The target was the TRAM domain of the ribosomal protein uS12 methylthiotransferase RimO from Desulfitobacterium hafniense.

Target sequence: QRWVGQTLKVLIEEALPDQRWVGRSEGDAPEIDGVVYVDSPGELEIGDFVLVKITRADSYDLMGEVVQ

Starting antibody Fv, numbered sequentially along each chain: VH: EVQLEESGPELVKPGASVKISCKASGYDITMYSMNWLRQKPGQGLEWIGWVRGDRTNYNEKFKDKATLTADTSSSIVYMHLSSLTSDDNAVYFCTRFDFIGSDAYWGEGTLLTVSS VL: DILMTQTPLSLPVSLGDQASISCRSSQSLQLKSGHNLLEWYLQKPGQSPTLLIYKASNRYSGVPDRFSGSGSGTDFTLKISRVEAEDLGVYYCFQSRYAPLTFGAGTKLEVK

Structure prediction before any mutation:
Amino acid sequence: QRWVGQTLKVLIEEALPDQRWVGRSEGDAPEIDGVVYVDSPGELEIGDFVLVKITRADSYDLMGEVVQ
Amino acid sequence: EVQLEESGPELVKPGASVKISCKASGYDITMYSMNWLRQKPGQGLEWIGWVRGDRTNYNEKFKDKATLTADTSSSIVYMHLSSLTSDDNAVYFCTRFDFIGSDAYWGEGTLLTVSS
Amino acid sequence: DILMTQTPLSLPVSLGDQASISCRSSQSLQLKSGHNLLEWYLQKPGQSPTLLIYKASNRYSGVPDRFSGSGSGTDFTLKISRVEAEDLGVYYCFQSRYAPLTFGAGTKLEVK
């Protein structure tokens, strides 16, 4: 599937030390079983939803950038 | 294409300072942390810190040695190393981590030689 | 700081041998999702490191299938099923779960 270039709503679950986060797509894309790795220039809060433009994918996991 | 282009080799005298650059192309440097690593001759890799815009985080070991800055208008990240000694002889790499596991975004390394 | 302990530090092999390298972290590298933020790199002389394995077990694109990663939590293994000349160099494990980001000391894979 091609998720790259699409914007997903992501629930932020864990913070990483270099201002990256891990989250999951909340049911909007049921074919995504993995996690979404999120890059952001600003701080994100655990438990918040953010909009993420997907830039890369592997088998089950996505990576993207926060959309303001 | 994401590309990281480091400045060329540096030969400096003890006690001097040096500023090493990493020019980033193919992405918006405000969206990703740029990391710096050190590798002394014949040794492993050490993480120095990261910079993203005005924000930084340093390995405590390097907080008094290295200063990281970014010029977002030119897409260049800098590392300033102060009070150089022969202990600072190393190759210095810039790198952008990628969650899907590509560290293919590595600079070619900058060789720093502090003359004795 | 997360200590990354690699064993062995030197691994002499004959070409065609199977090779196995261990990496142990002083704390778990596992996320709530179950993913482990552990990578394996190969550095050939005079070059920047190149990524082999990410998230403990996923081969990076273009990496031959003779490379495999396994493990979880604090114990990780890189295996090479049949060592070829192009595989010689220094292998590093790397964790990005916690600051400061840390590497193992490296394992030099070299011909006997």
């Amino acid at each position: 599937q091609r998720w790259v270039g699409q914007t997903l709503k992501v629930l932020i679950e864990e913070a990483l030390p270099d201002q990256r986060w891990v989250g999951r797509s909340e049911g909007d894309a049921p074919e995504i079983d993995g996690v979404v790795y999120v890059d952001s220039p600003g701080e994100l809060e655990i438990g918040d939803f953010v909009l993420v433009k997907i830039t890369r994918a592997d088998s089950y996991d996505l990576m993207g950038e926060v959309v303001q | 294409e994401v590309q990281l282009e480091e400045s060329g080799p540096e030969l400096v005298k003890p006690g001097a300072s040096v500023k090493i650059s990493c020019k980033a192309s193919g992405y918006d440097i405000t969206m990703y942390s740029m990391n710096w690593l050190r590798q002394k001759p014949g040794q492993g890799l050490e993480w120095i810190g990261w910079v993203r815009g005005d924000r930084t985080n340093y390995n405590e070991k390097f907080k008094d040695k290295a200063t990281l800055t970014a010029d977002t208008s030119s897409s260049i990240v800098y590392m300033h190393l102060s009070s150089l000694t022969s202990d600072d002889n190393a190759v210095y790499f810039c790198t952008r981590f990628d969650f899907i596991g590509s560290d293919a975004y590595w600079g070619e390394g900058t060789l720093l030689t502090v003359s004795s | 700081d997360i200590l990354m302990t690699q064993t062995p530090l030197s691994l002499p092999v004959s070409l065609g041998d199977q090779a196995s390298i261990s990496c142990r972290s002083s704390q778990s590298l596992q996320l709530k999702s179950g993913h482990n933020l552990l990578e394996w790199y190969l550095q050939k002389p005079g070059q920047s490191p190149t990524l082999l394995i990410y998230k403990a077990s996923n081969r990076y694109s273009g990496v031959p299938d003779r490379f495999s990663g396994s493990g979880s939590g604090t114990d990780f293994t890189l295996k090479i099923s049949r060592v070829e000349a192009e595989d010689l160099g220094v292998y590093y494990c790397f964790q990005s779960r916690y600051a400061p980001l840390t590497f193992g000391a490296g394992t030099k894979l070299e011909v006997k």

All structures and effects below were computational predictions, and none was confirmed by experiment.

The first mutant carried light-chain A99S, at a CDR-L3 residue that grazed target P17. The modelled interface was essentially unchanged, and the starting design remained the reference. Serine made the same marginal contact, suggesting that its hydroxyl had little to offer beside proline.

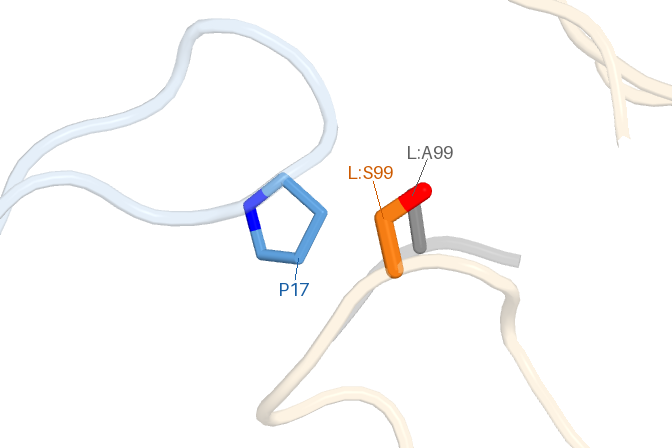
Light-chain A99S beside target P17, with the old side chain in gray, the new one in orange and target residues in blue. Throughout, dashed lines are the polar contacts of just the one model drawn; some don't hold up in repeat predictions, and the text doesn't count them.

Heavy-chain R55K was paired with light-chain L37F. In CDR-H2, R55 had hydrogen-bonded to target Q19 and formed a salt bridge with E43, while L37 in CDR-L1 lay against target L16. Predicted binding held steady, and neither swap was kept. Lysine retained only packing against target Q19, whereas phenylalanine reached both L16 and Y37, so the loss and gain may have cancelled.

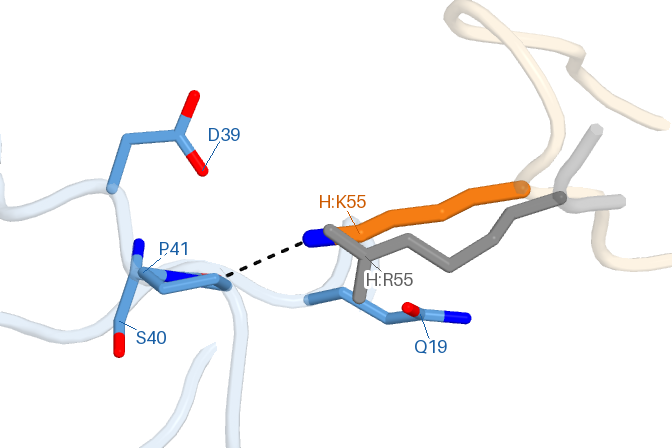
Heavy-chain R55K near target Q19, D39, S40 and P41, with the old binder overlaid on the new pose.

Heavy-chain I100Y replaced a CDR-H3 residue resting on target R56 and M63, and light-chain S96I replaced a CDR-L3 residue skimming target P17. The pair was expected neither to help nor to hurt and was set aside. The pose shifted, placing the tyrosine against target E14, V22 and V35, while light-chain I96 stayed peripheral. The larger ring apparently traded one contact patch for another.

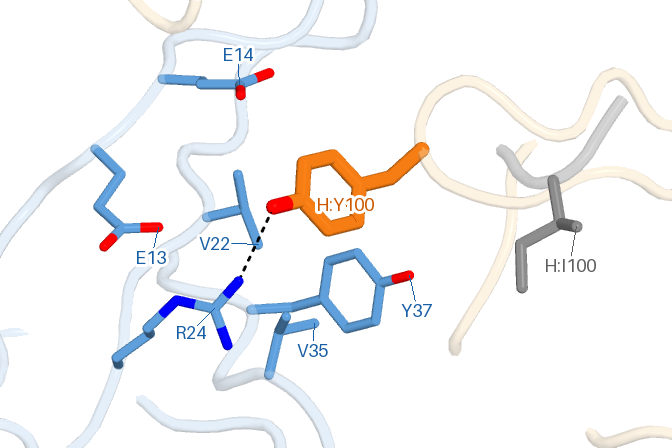
Heavy-chain I100Y near target E14, V22 and V35, with the old binder overlaid on the new pose.

Heavy-chain M31H and light-chain L31K removed two hydrophobic side chains: M31 in CDR-H1 had contacted target P41 and E65, and L31 in CDR-L1 had contacted target E14 and V22. This mutant was predicted to diminish binding and was discarded. It could not be placed reliably on the target, so no contacts were available to explain the result or single out either swap.

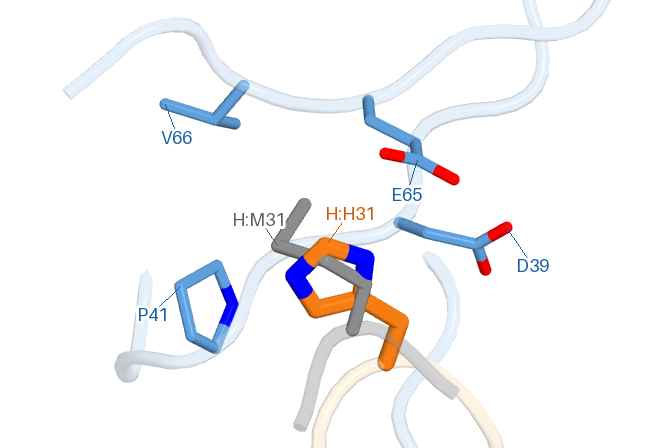
Heavy-chain M31H with target D39, P41 and E65.

Light-chain H35Q altered a CDR-L1 residue hydrogen-bonded to target D61, and light-chain S96R revisited the serine near target P17. The modelled interface improved, making this mutant the reference. Glutamine bonded to both target D61 and Y37, as its flexible amide can donate and accept hydrogen bonds. The arginine sat near the like-charged target R20, which made glutamine the more plausible contributor, although neither swap was tested alone.

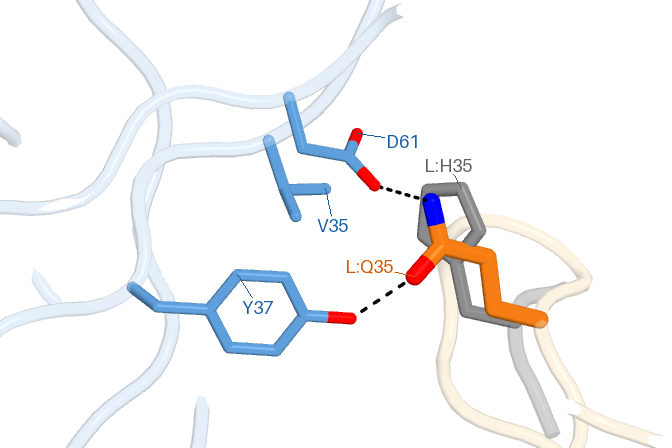
Light-chain H35Q with target V35, Y37 and D61.

Heavy-chain D98A removed a CDR-H3 salt bridge to target R56, and light-chain L101M changed a CDR-L3 residue lying against target P17. Predicted binding was much the same, so the reference stood. Alanine made no lasting contact, and methionine preserved the packing on proline. Heavy-chain F99 and I100 gained contacts with target L16, D61 and M63, perhaps offsetting the missing salt bridge.

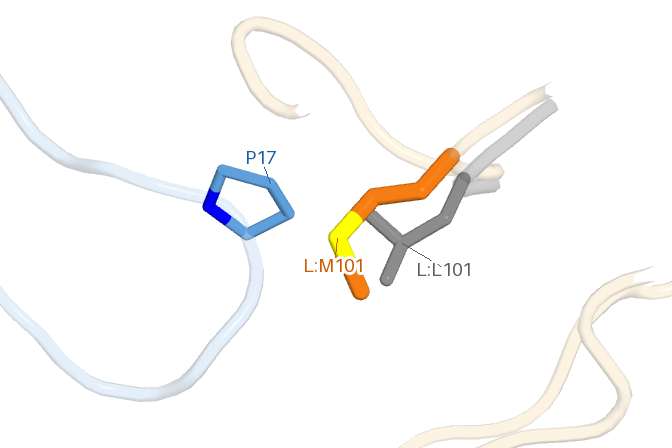
Light-chain L101M beside target P17.

Heavy-chain I100D was tested alone, at a residue that now leaned on target Y37. The modelled interface neither improved nor deteriorated, and the swap was dropped. Aspartate kept that contact but lay close to target D58 and D61. Charge repulsion may have cancelled any benefit of a polar group there.

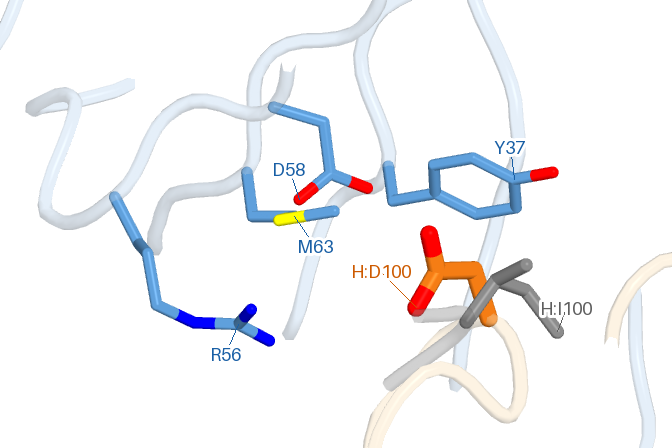
Heavy-chain I100D with target Y37, R56, D58 and M63.

Heavy-chain W50L was combined with light-chain L31I. In CDR-H2, W50 had covered target D18 and Q19 and hydrogen-bonded to the P17 backbone, while light-chain L31 touched target E14 and V22. No appreciable change in binding was predicted, and the reference was retained. The new leucine touched only target D18, and the isoleucine only E14. New hydrogen bonds from heavy-chain M31 and Y32 to target R20 and R56 may have compensated.

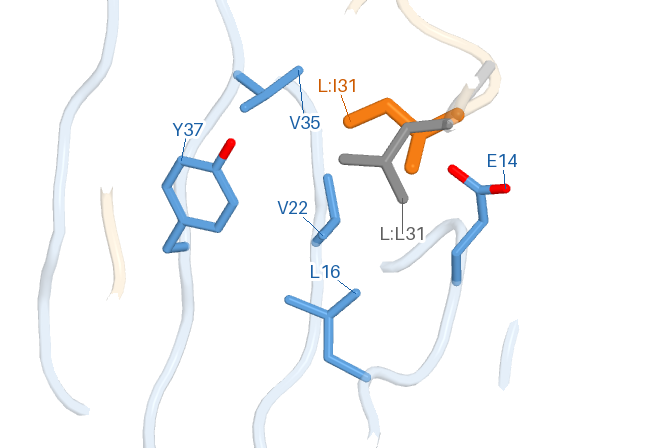
Light-chain L31I with target E14, L16 and V22.

Heavy-chain M31E and N57G replaced a methionine resting on target E65 and a CDR-H2 asparagine at the fringe of target P17. Together they were predicted to boost binding, and both entered the reference. E31 bonded to target R20 through its backbone, and G57 made no stable contact. Nearby, heavy-chain S33 and R52 gained hydrogen bonds to target D18, with R52 adding a salt bridge. The benefit may therefore have come from the loops settling differently, though it could not be assigned to either swap.

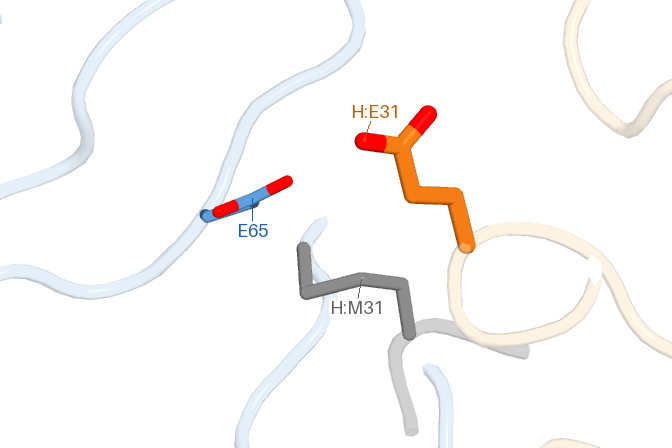
Heavy-chain M31E beside target E65.

Heavy-chain Y32R and light-chain Y98N removed two lightly engaged tyrosines, the first near target R20, R56 and M63 and the second near P17. The modelled interface deteriorated, and both swaps were rejected. The arginine pressed against target R56, a probable source of repulsion, while the asparagine remained marginal. Light-chain R97 also lost its hydrogen bond to the target A15 backbone.

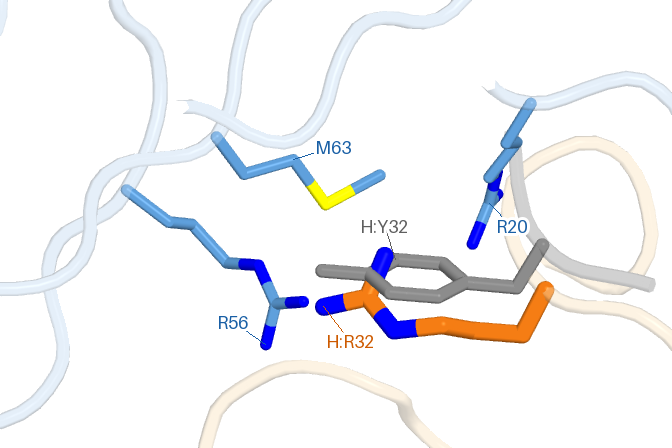
Heavy-chain Y32R with target R20, R56 and M63.

Heavy-chain I100N returned to the isoleucine, which now contacted target Y37, D58 and M63. This swap was expected to help and was carried into the reference. Asparagine stayed against target Y37 and hydrogen-bonded to D58 and D61, while neighboring heavy-chain F99 gained packing on target R56 and D61. A neutral amide can donate hydrogen bonds to carboxylates, which probably explained why it outperformed the similarly sized aspartate.

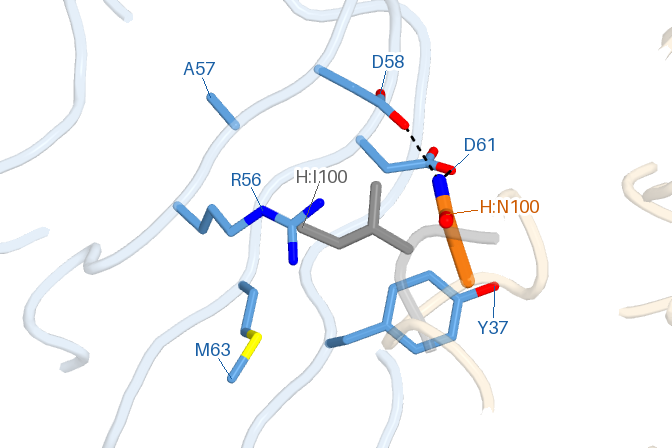
Heavy-chain I100N with target Y37, D58 and D61.

Heavy-chain W50K and R55K introduced two lysines into CDR-H2. W50 had packed against target D18 and Q19, and R55 by now formed a salt bridge with target D39 and a hydrogen bond to the S40 backbone. Predicted binding diminished sharply, and the mutant was abandoned. K50 paired with target D18, but K55 merely brushed Q19 and P41, and heavy-chain R52 lost its bond to the D18 backbone. One new salt bridge apparently could not replace this network. Earlier mutants had tolerated leucine at 50 and lysine at 55, so the cost may have reflected lysine at 50, the combination or the changed role of R55.

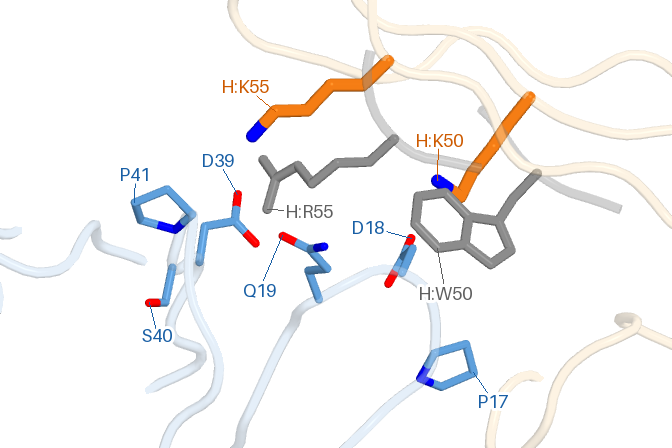
Heavy-chain R55K and W50K with target D18, Q19, D39 and S40.

Light-chain L37E and R97K were made together. L37 had only grazed target L16 and Y37, whereas R97 in CDR-L3 held target E14 by a salt bridge and the A15 backbone by a hydrogen bond. The modelled interface deteriorated markedly, leaving the reference in place. The glutamate gained bonds to target R20 and Y37, and lysine kept the E14 bridge but lost A15. Heavy-chain S33 also lost its bond to target D18. These losses, or the cost of burying a carboxylate, may have outweighed the gains.

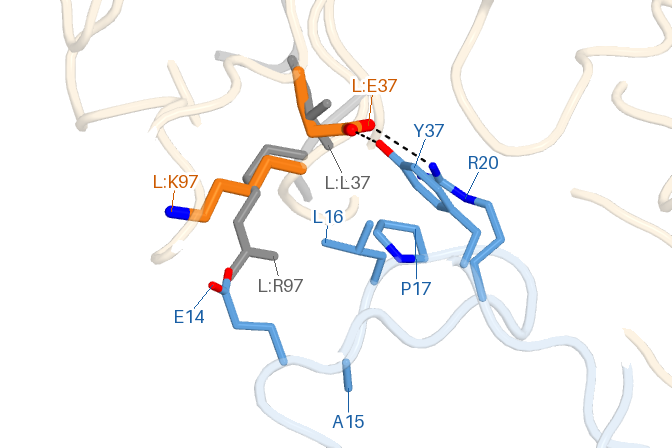
Light-chain R97K and L37E with target E14, A15, R20 and Y37.

Heavy-chain R52Y changed an arginine that formed salt bridges with target D18 and D39 and hydrogen bonds to the D18 and Q19 backbone, despite lying near target R20. The swap was expected to hurt and was not kept. Tyrosine engaged only target D39, probably because a single neutral hydroxyl could not serve as many partners as a guanidinium group.

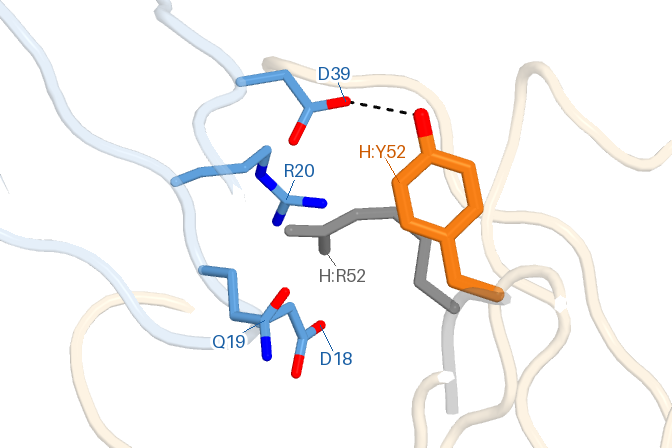
Heavy-chain R52Y with target D18, Q19, R20 and D39.

Light-chain R97V, made alone, replaced the arginine bonded to target E14 and the A15 backbone. It was predicted to diminish binding, and the reference stayed. Valine lost both bonds and barely reached target A15, L16 and P17. This site therefore appeared to need a long, positively charged hydrogen-bond donor.

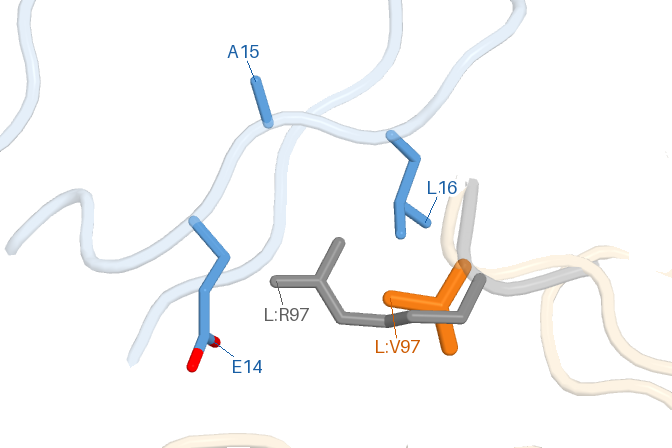
Light-chain R97V with target E14, A15 and L16.

The best design combined heavy-chain M31E, N57G and I100N with light-chain H35Q and S96R. Its interface was modelled with confidence and was greatly improved over that of the starting design.

Final sequence: VH: EVQLEESGPELVKPGASVKISCKASGYDITEYSMNWLRQKPGQGLEWIGWVRGDRTGYNEKFKDKATLTADTSSSIVYMHLSSLTSDDNAVYFCTRFDFNGSDAYWGEGTLLTVSS VL: DILMTQTPLSLPVSLGDQASISCRSSQSLQLKSGQNLLEWYLQKPGQSPTLLIYKASNRYSGVPDRFSGSGSGTDFTLKISRVEAEDLGVYYCFQRRYAPLTFGAGTKLEVK

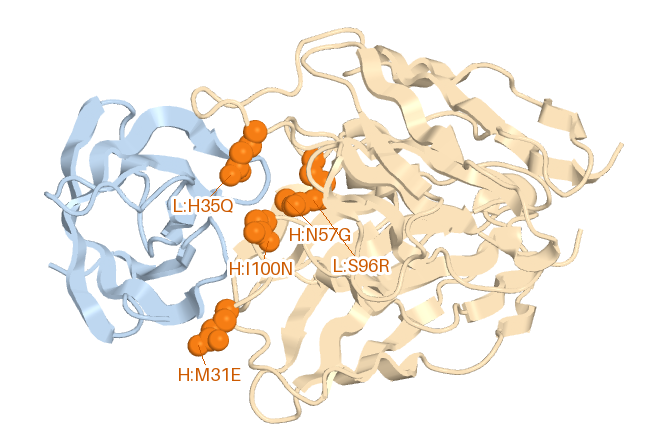
The final complex, with the target in pale blue, the binder in pale orange and side chains that differ from the start as orange spheres.

Overall, the predictions favored arginines that joined the target's acidic side chains to nearby backbone: heavy-chain R52 at target D18 and D39, light-chain R97 at target E14 and A15 and, less certainly, heavy-chain R55 at target D39 and S40. Around target Y37, D58 and D61, they favored neutral amides, clearly at heavy-chain 100 and probably at light-chain 35. Hydrophobic packing came from heavy-chain F99 on target Y37, L62 and M63, heavy-chain W50 on target D18 and Q19, and light-chain L31 on target V22, although similar nonpolar residues were tolerated at the latter two positions.

The predictions argued against replacing heavy-chain R52 or light-chain R97. From paired swaps only, they also cautioned against positive charge at heavy-chain 32 beside target R56, lysine at heavy-chain 50 or light-chain 31, and glutamate at light-chain 37. A new salt bridge did not assure better predicted binding when existing hydrogen bonds were lost along with it.